# Mutating a nanobody against a DUF469 family protein

Target, a DUF469 family protein from an Acidobacteriota bacterium: MGMVKSKLKRRLRKKFHLGEFQEFGFDVSVNFKKGNGEIQFDKFWNAFIGEIEKNGLVCGGGGDYNGWQVFVTSERKFASPTSSDKERIRIWLESCFEVENCKVGEFLDAWNDPKWNY

Starting nanobody, numbered sequentially along the chain: QVQLVESGGGLVQAGGSLRLACIASGRIYSISVMAWFRQAPGKEREFVAAIRWSDGTTYYGESVKGRFTISRDNAKNTVYLQMNRLKPEDTAVYFCAAEQLYLKDPSRRVLYGFWGQGTQVTVSS

Predicted complex (target, then binder):
């Protein structure tokens, strides 16, 4: 598979996000401590997004006052977060008093991982 | 929780039109973008169209640009997909998706947090 994919024309590798055009990301799951209000929760959302954005990353997902799950990837096309980016986000989350626990997942191919096929 | 329910799918002849609707309900306090994706048998789920809730900006996949129109009704929390000049290759299950966090590239399906169950569109030759 790797050798076959590497022999595809550049246009097809780019179209299908293969090889040098791969984009990776990672899941982040957060469970919040009980007792957080809507205003405190909104402040946490804004702070988290701010932390993501200042590292050249983007995220998407959903949740509520109990917790959320997001996927974090690079803002730029054909780019990926680094291990340093992932560790920085983990440490940031672990420092937040609002967070009961969090899980930062392994890097996944954002386009072609089997997880995205339902 | 946010729930999305699609409707409007069906069987149509090539060259025909269909209008899909997606109604959002539940805790929809800050939906930022709503989108349509589609998945044909044996193929990856593909971006079709998206609309930014705040200002109505629209985005289209290359294969549907000029034929499909996405629109919204904020009062009903509903997004529509008008599909014109349908082709057999448009045959797919069409999924509504929504994202509450900010979104710079609406084509990245992994960034959408909420999904409907899908509605089948079949275009006969």
């Amino acid at each position: 598979m790797g050798m076959v994919k590497s022999k595809l024309k550049r246009r097809l590798r780019k179209k299908f996000h293969l090889g040098e055009f791969q984009e990776f990301g990672f899941d982040v799951s957060v469970n919040f401590k009980k007792g957080n209000g809507e205003i405190q929760f909104d402040k946490f959302w804004n702070a988290f997004i701010g932390e993501i954005e200042k590292n050249g990353l983007v995220c998407g997902g959903g949740g509520d006052y109990n917790g959320w799950q997001v996927f974090v990837t690079s803002e730029r096309k054909f780019a990926s977060p680094t291990s340093s980016d992932k560790e920085r986000i983990r440490i940031w989350l672990e420092s937040c008093f609002e967070v009961e626990n969090c899980k930062v997942g392994e890097f996944l191919d954002a386009w072609n991982d089997p997880k995205w096929n339902y | 929780q946010v729930q999305l329910v699609e409707s409007g799918g069906g069987l149509v002849q090539a060259g025909g039109s269909l209008r899909l609707a997606c109604i959002a309900s539940g805790r929809i306090y800050s939906i930022s973008v709503m989108a349509w994706f589609r998945q044909a048998p044996g193929k990856e789920r593909e971006f079709v169209a998206a609309i930014r809730w705040s200002d109505g900006t629209t985005y289209y996949g290359e294969s549907v640009k000029g034929r499909f129109t996405i629109s919204r009704d904020n009062a009903k929390n509903t997004v529509y997909l008008q599909m014109n000049r349908l082709k057999p290759e448009d045959t797919a299950v069409y999924f509504c998706a929504a994202e509450q966090l900010y979104l710079k590239d609406p084509s990245r399906r992994v960034l959408y947090g909420f999904w409907g169950q899908g509605t089948q569109v079949t275009v006969s030759s």

All structures and binding outcomes here are computed predictions, not measurements.

## K104Y

Problem: Is K104Y, in the nanobody's CDR3 loop, expected to enhance or reduce affinity?

Solution: It is expected to reduce it sharply. The binder's Lys104 lies against target Glu75 and forms a salt bridge with it. Tyrosine has no positive charge to offer, which may explain the loss, but the variant cannot be placed reliably on the target. The starting design remains the running best.

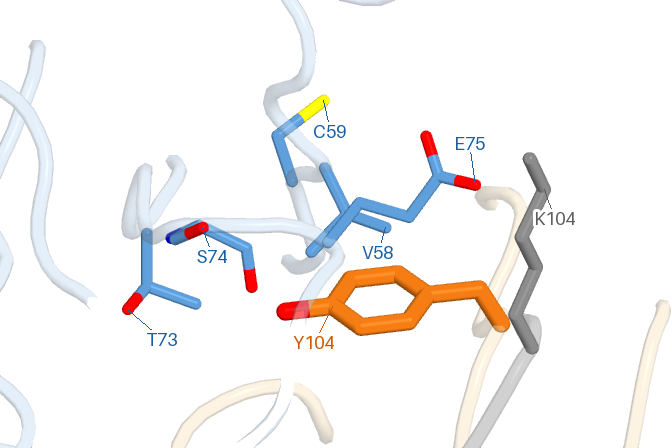
K104Y, overlaid on the earlier design's pose near target Ser74 and Glu75, with the old side chain gray, the new one orange and target residues blue. Dashes in these pictures mark polar contacts in a single prediction; only those that persist from model to model count as bonds in the text.

## L101F, D105R and V110R

Problem: Are L101F, D105R and V110R together likely to harm binding?

Solution: Yes, likely severely. In the starting CDR3, Leu101 touches target Trp45, Asp105 grazes target Lys77, and Val110 rests on target Phe71, Ala110 and Trp116. The variant has no dependable pose, so its contacts cannot show which mutation is responsible. None is carried forward.

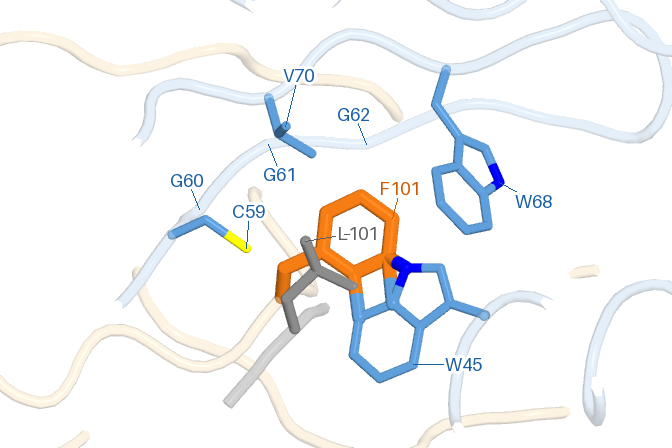
L101F beside target Trp45, Trp68 and Val70.

## L103F, R109P and V110R

Problem: Could L103F, R109P and V110R, all in CDR3, weaken the interaction?

Solution: Unlikely; they are predicted to strengthen it. Binder Arg109 hydrogen-bonds to the backbone of target Trp111, whereas Pro109 lies against the target's Trp111 and Trp116. Binder Arg110 keeps valine's contacts and adds a salt bridge to target Asp27. Neither leucine nor phenylalanine at 103 makes steady contact.

Proline may suit this aromatic patch and stiffen the loop, but no single mutation can be credited. All three enter the running best.

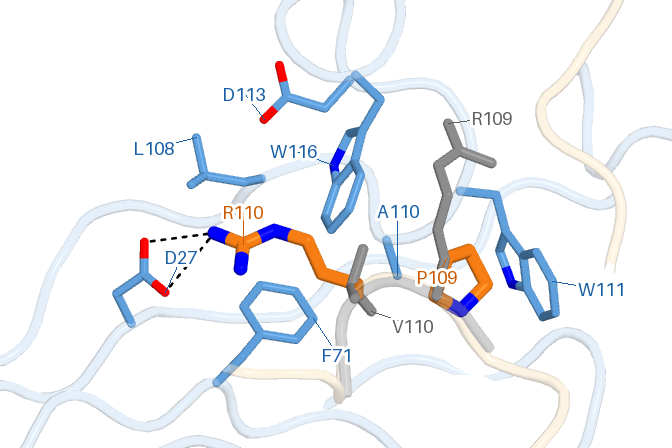
V110R and R109P with target Asp27, Phe71, Trp111 and Trp116.

## E99S

Problem: What is the predicted binding consequence of E99S?

Solution: Improvement. Glu99 in CDR3 presses against target Gly60 and Gly61 and hydrogen-bonds to the Gly61 backbone. Serine keeps that bond with less bulk and no charge, which probably suits a surface of exposed backbone. Nearby, binder Leu101 gains target Ile49 and binder Phe103 gains target Gly60, while binder Tyr102 loses target Ile49 and Cys59. E99S joins the running best.

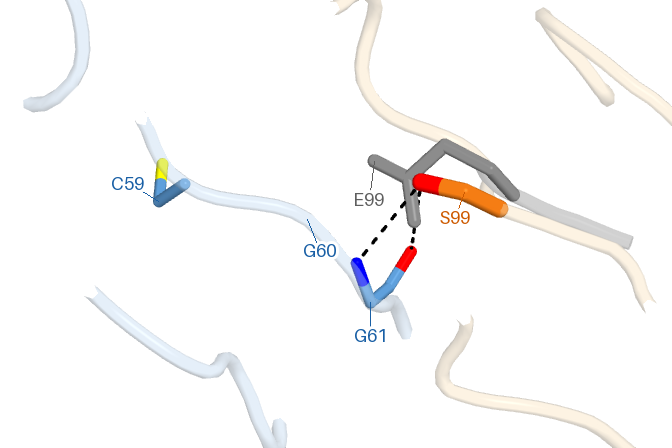
E99S beside target Cys59, Gly60 and Gly61.

## L111T

Problem: Before L111T goes on the order sheet, is it predicted to hurt binding?

Solution: Yes, badly. Leu111 in CDR3 covers target Cys59, Gly60, Phe71 and Thr73. Threonine retains the backbone hydrogen bond to target Gly61 but loses all that packing. It is probably too short and polar to fill the space, and a new contact between binder Ser107 and target Trp111 does not compensate. Leucine stays.

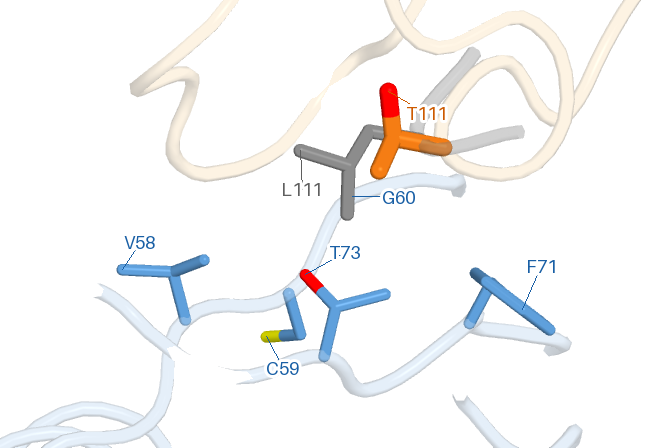
L111T with target Cys59, Gly60, Phe71 and Thr73.

## Y29R

Problem: Is Y29R, in CDR1, expected to enhance or reduce affinity?

Solution: It is expected to do neither. Binder Tyr29 touches target Tyr65, while arginine instead meets target Phe41 and forms a salt bridge with target Asp42. The exchange may be roughly even, since an exposed salt bridge often gains little over contact with water. The running best keeps Tyr29.

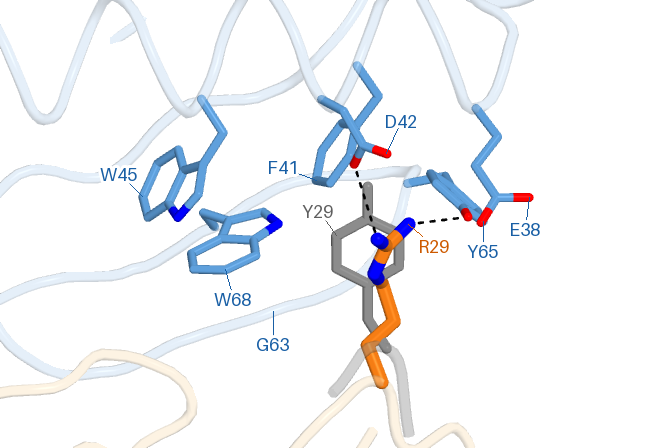
Y29R with target Phe41, Asp42 and Tyr65.

## F114S

Problem: Is F114S likely to be harmful to binding?

Solution: Yes, likely harmful. Phe114, at the end of CDR3, lies over target Gly62, and serine makes no lasting contact. Glycine leaves the backbone open for a flat ring to cover, which a small hydroxyl side chain presumably cannot do. Phe114 is retained.

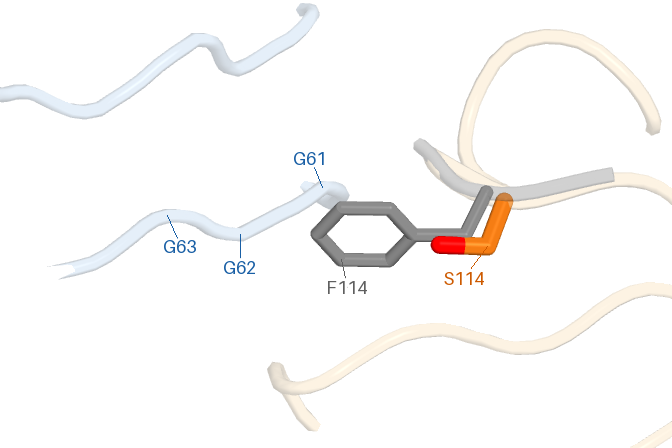
F114S beside target Gly61, Gly62 and Gly63.

## R110S

Problem: Could R110S weaken the interaction with the target?

Solution: Unlikely; predicted binding stays similar. Binder Arg110 forms salt bridges with target Asp27 and Asp113. Serine gives these up, yet still touches target Phe71, Ala110 and Trp116 and hydrogen-bonds to the Ala110 backbone. New hydrogen bonds also appear elsewhere, including one from binder Arg108 to target Thr73. The salt bridges seem replaceable, though the running best keeps Arg110.

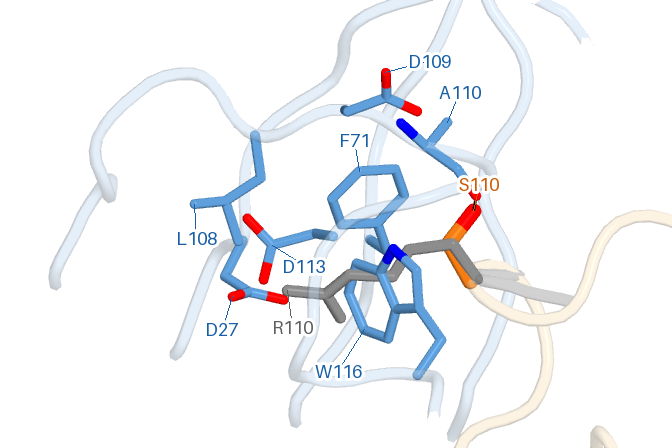
R110S with target Asp27, Phe71, Ala110, Asp113 and Trp116.

## L101F

Problem: What is the predicted binding consequence of L101F alone?

Solution: Improvement. Binder Leu101 sits among target Trp45, Ile49, Cys59, Gly60, Trp68 and Val70. Phenylalanine keeps these neighbours and also reaches target Phe48, Gly61 and Gly62, apparently filling the hydrophobic pocket more completely. The backbone of binder Lys104 gains a hydrogen bond to target Glu75. L101F joins the running best.

Both L101F and V110R have now appeared in improved designs. That casts suspicion on D105R in the earlier combination, although the surrounding sequence has changed.

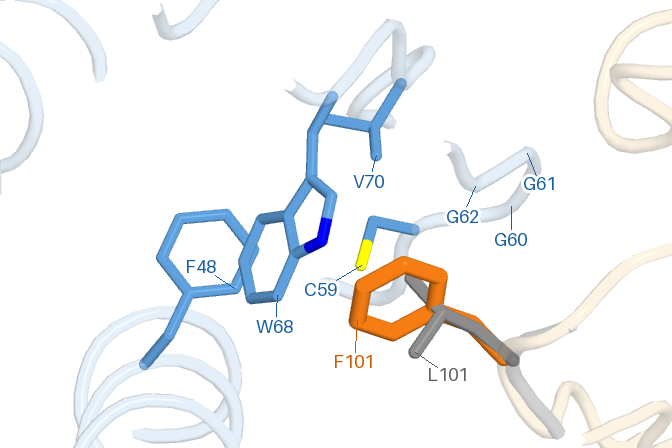
L101F with target Phe48, Gly61, Gly62, Trp68 and Val70.

## Y29W, P109L and R110L

Problem: Before ordering Y29W, P109L and R110L together, should we expect binding to suffer?

Solution: Yes, a steep drop is predicted. In the running best, Tyr29 only brushes target Tyr65, Pro109 rests on target Trp111, and Arg110 pairs with target Asp27. No trustworthy pose emerges for the variant. Losing proline's constraint on CDR3 is one possible cause, but nothing isolates it. The running best is unchanged.

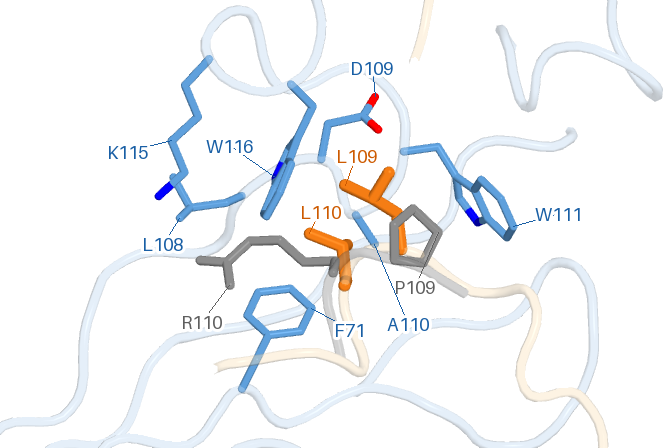
R110L and P109L, overlaid on the earlier design's pose near target Phe71, Trp111 and Trp116.

## Y29W, F101W and R110F

Problem: Is the combination of Y29W, F101W and R110F expected to enhance or reduce affinity?

Solution: It is expected to reduce it. Binder Trp29, like tyrosine, hardly meets target Tyr65. Binder Phe110 loses the salt bridge to target Asp27 but adds contact with target Trp111. The biggest change is at binder position 101, where tryptophan keeps only target Trp45 and Ile49 from phenylalanine's pocket. Binder Phe103 and Lys104 also lose their hold on target Gly60 and Glu75, respectively.

Tryptophan may be too large to seat fully, though it is not tested alone. These mutations are dropped.

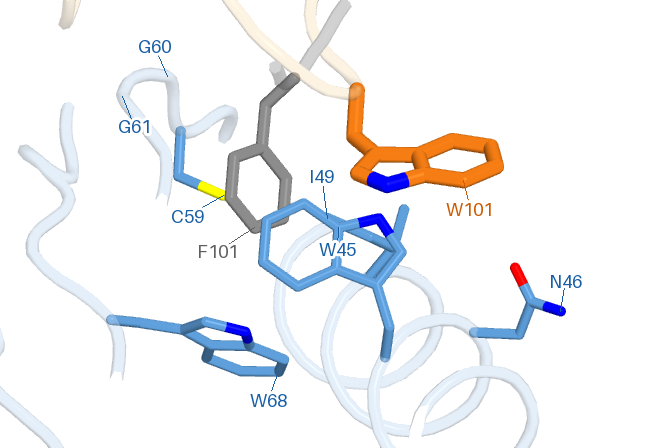
F101W with target Trp45, Ile49, Gly60 and Trp68.

## Q100F, S107N and R110N

Problem: Are Q100F, S107N and R110N, all in CDR3, likely to harm binding?

Solution: Yes, likely a great deal. Binder Gln100 touches target Trp45 and hydrogen-bonds to the backbone of target Gly63. Phenylalanine loses both interactions, though it lies against target Gly62 and Gly63 and keeps the backbone bond to Gly61. Binder Asn107, like serine, only skims target Trp111. Binder Asn110 trades the salt bridge to target Asp27 for a hydrogen bond to the target's Ala110 backbone.

Elsewhere, binder Lys104 and Pro109 lose target Glu75 and Trp111, respectively. Serine at 110 makes a similar trade without a predicted penalty, so Q100F is a plausible but unproven cause. None is kept.

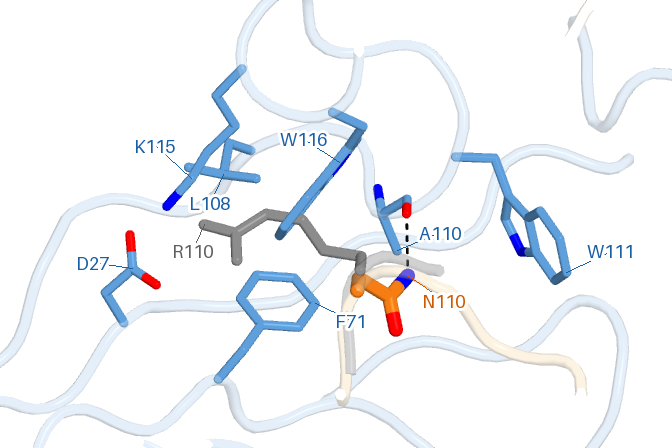
R110N with target Asp27, Phe71, Ala110 and Trp116.

## R110Y

Problem: Could R110Y weaken the interaction with the target?

Solution: Unlikely; modelled binding is about the same. Binder Tyr110 loses the salt bridge to target Asp27, but keeps arginine's packing, adds target Trp111 and hydrogen-bonds to target Glu23. Binder Arg108 switches its salt bridge from target Glu23 to Glu75. The site seems roomy enough for a ring without rewarding it. Arg110 stays.

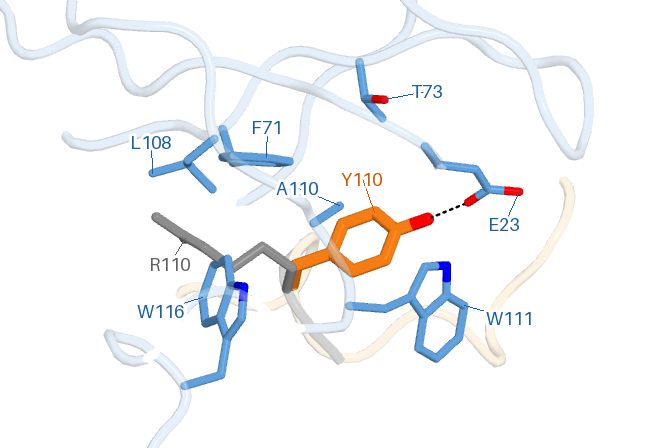
R110Y with target Glu23, Phe71, Trp111 and Trp116.

## R110V

Problem: What is the predicted binding consequence of R110V?

Solution: None. Restoring the binder's original valine removes the salt bridge to target Asp27 and preserves contact with target Phe71, Ala110 and Trp116. Binder Leu111 and Trp115 lose target Thr73 and Trp116, respectively, at no evident cost.

This suggests that the earlier gain from L103F, R109P and V110R owes more to the first two mutations, without separating them. The running best still carries Arg110.

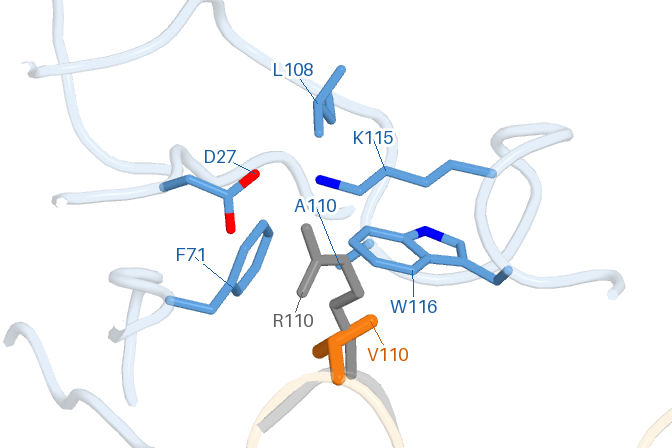
R110V with target Asp27, Phe71, Ala110 and Trp116.

## S99F

Problem: Before S99F goes on the order sheet, is it predicted to hurt binding?

Solution: Yes, severely. Binder Ser99 hydrogen-bonds to the backbone of target Gly61, as glutamate does in the starting design. Phenylalanine's side chain cannot make that bond, and its rigid ring may crowd the target's backbone. This remains an inference because the variant's placement is uncertain. Ser99 is kept.

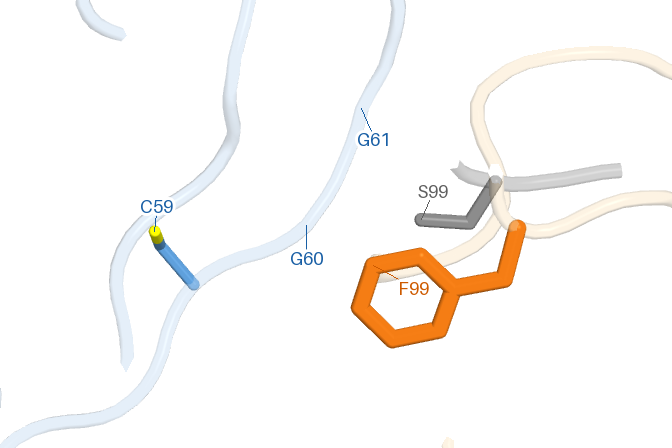
S99F beside target Cys59, Gly60 and Gly61.

## S30L, F101W and P109G

Problem: Is the combination of S30L, F101W and P109G expected to enhance or reduce affinity?

Solution: It is expected to reduce it greatly. Ser30 in CDR1 has no stable target contact, while binder Phe101 fills the pocket beside target Trp45 and binder Pro109 meets target Trp111. The variant yields no reliable complex. Tryptophan may overfill the pocket and glycine may loosen CDR3, but their effects cannot be separated. The running best stands.

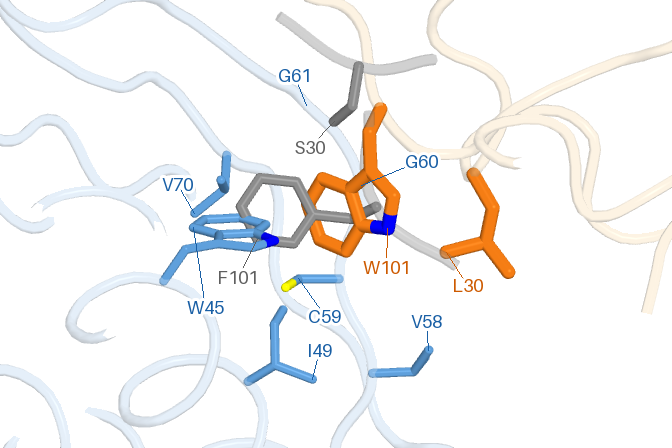
F101W and S30L, with target Trp45, Ile49, Gly60 and Val70 drawn.

## The overall best design

The best design carries E99S, L101F, L103F, R109P and V110R, all in CDR3. It is predicted to bind far better than the starting nanobody, and its interface is modelled with confidence.

Final sequence: QVQLVESGGGLVQAGGSLRLACIASGRIYSISVMAWFRQAPGKEREFVAAIRWSDGTTYYGESVKGRFTISRDNAKNTVYLQMNRLKPEDTAVYFCAASQFYFKDPSRPRLYGFWGQGTQVTVSS

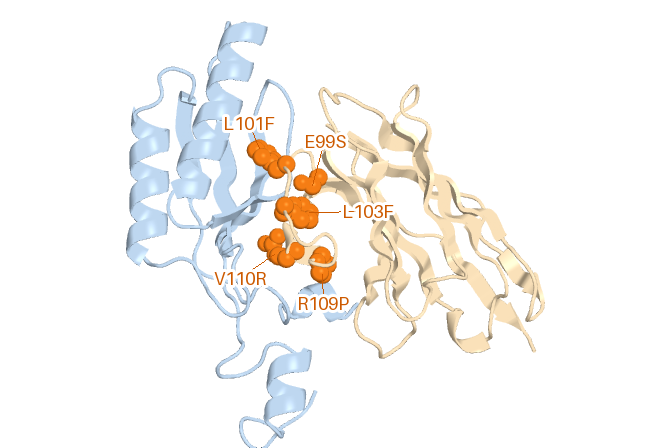
The final complex, with the target pale blue, the binder pale orange and side chains that differ from the start shown as orange spheres.

## What this target wants from a binder

The predictions favor a CDR3 that follows the target's Cys59 to Gly63 stretch and fills the hydrophobic surfaces beside it. At binder position 101 they prefer phenylalanine to leucine for the pocket lined by target Trp45, Phe48, Ile49, Trp68 and Val70. They also favor Leu111 against target Phe71 and Thr73, a ring at 114 over target Gly62, and a small hydrogen-bonding serine at 99 beside target Gly61.

Lys104 appears important next to target Glu75. Gln100, Phe103 and Pro109 are worth keeping, although their support comes only from combined mutations. Binder position 110 is permissive, with arginine, serine, tyrosine and valine predicted to perform alike, and position 29 accepts tyrosine or arginine. An added salt bridge at either position brings no clear predicted gain.

The predictions argue against phenylalanine at 99, tyrosine at 104, and small polar replacements at 111 or 114. With less certainty, they also discourage tryptophan at 101, arginine at 105 and replacing Gln100 or Pro109.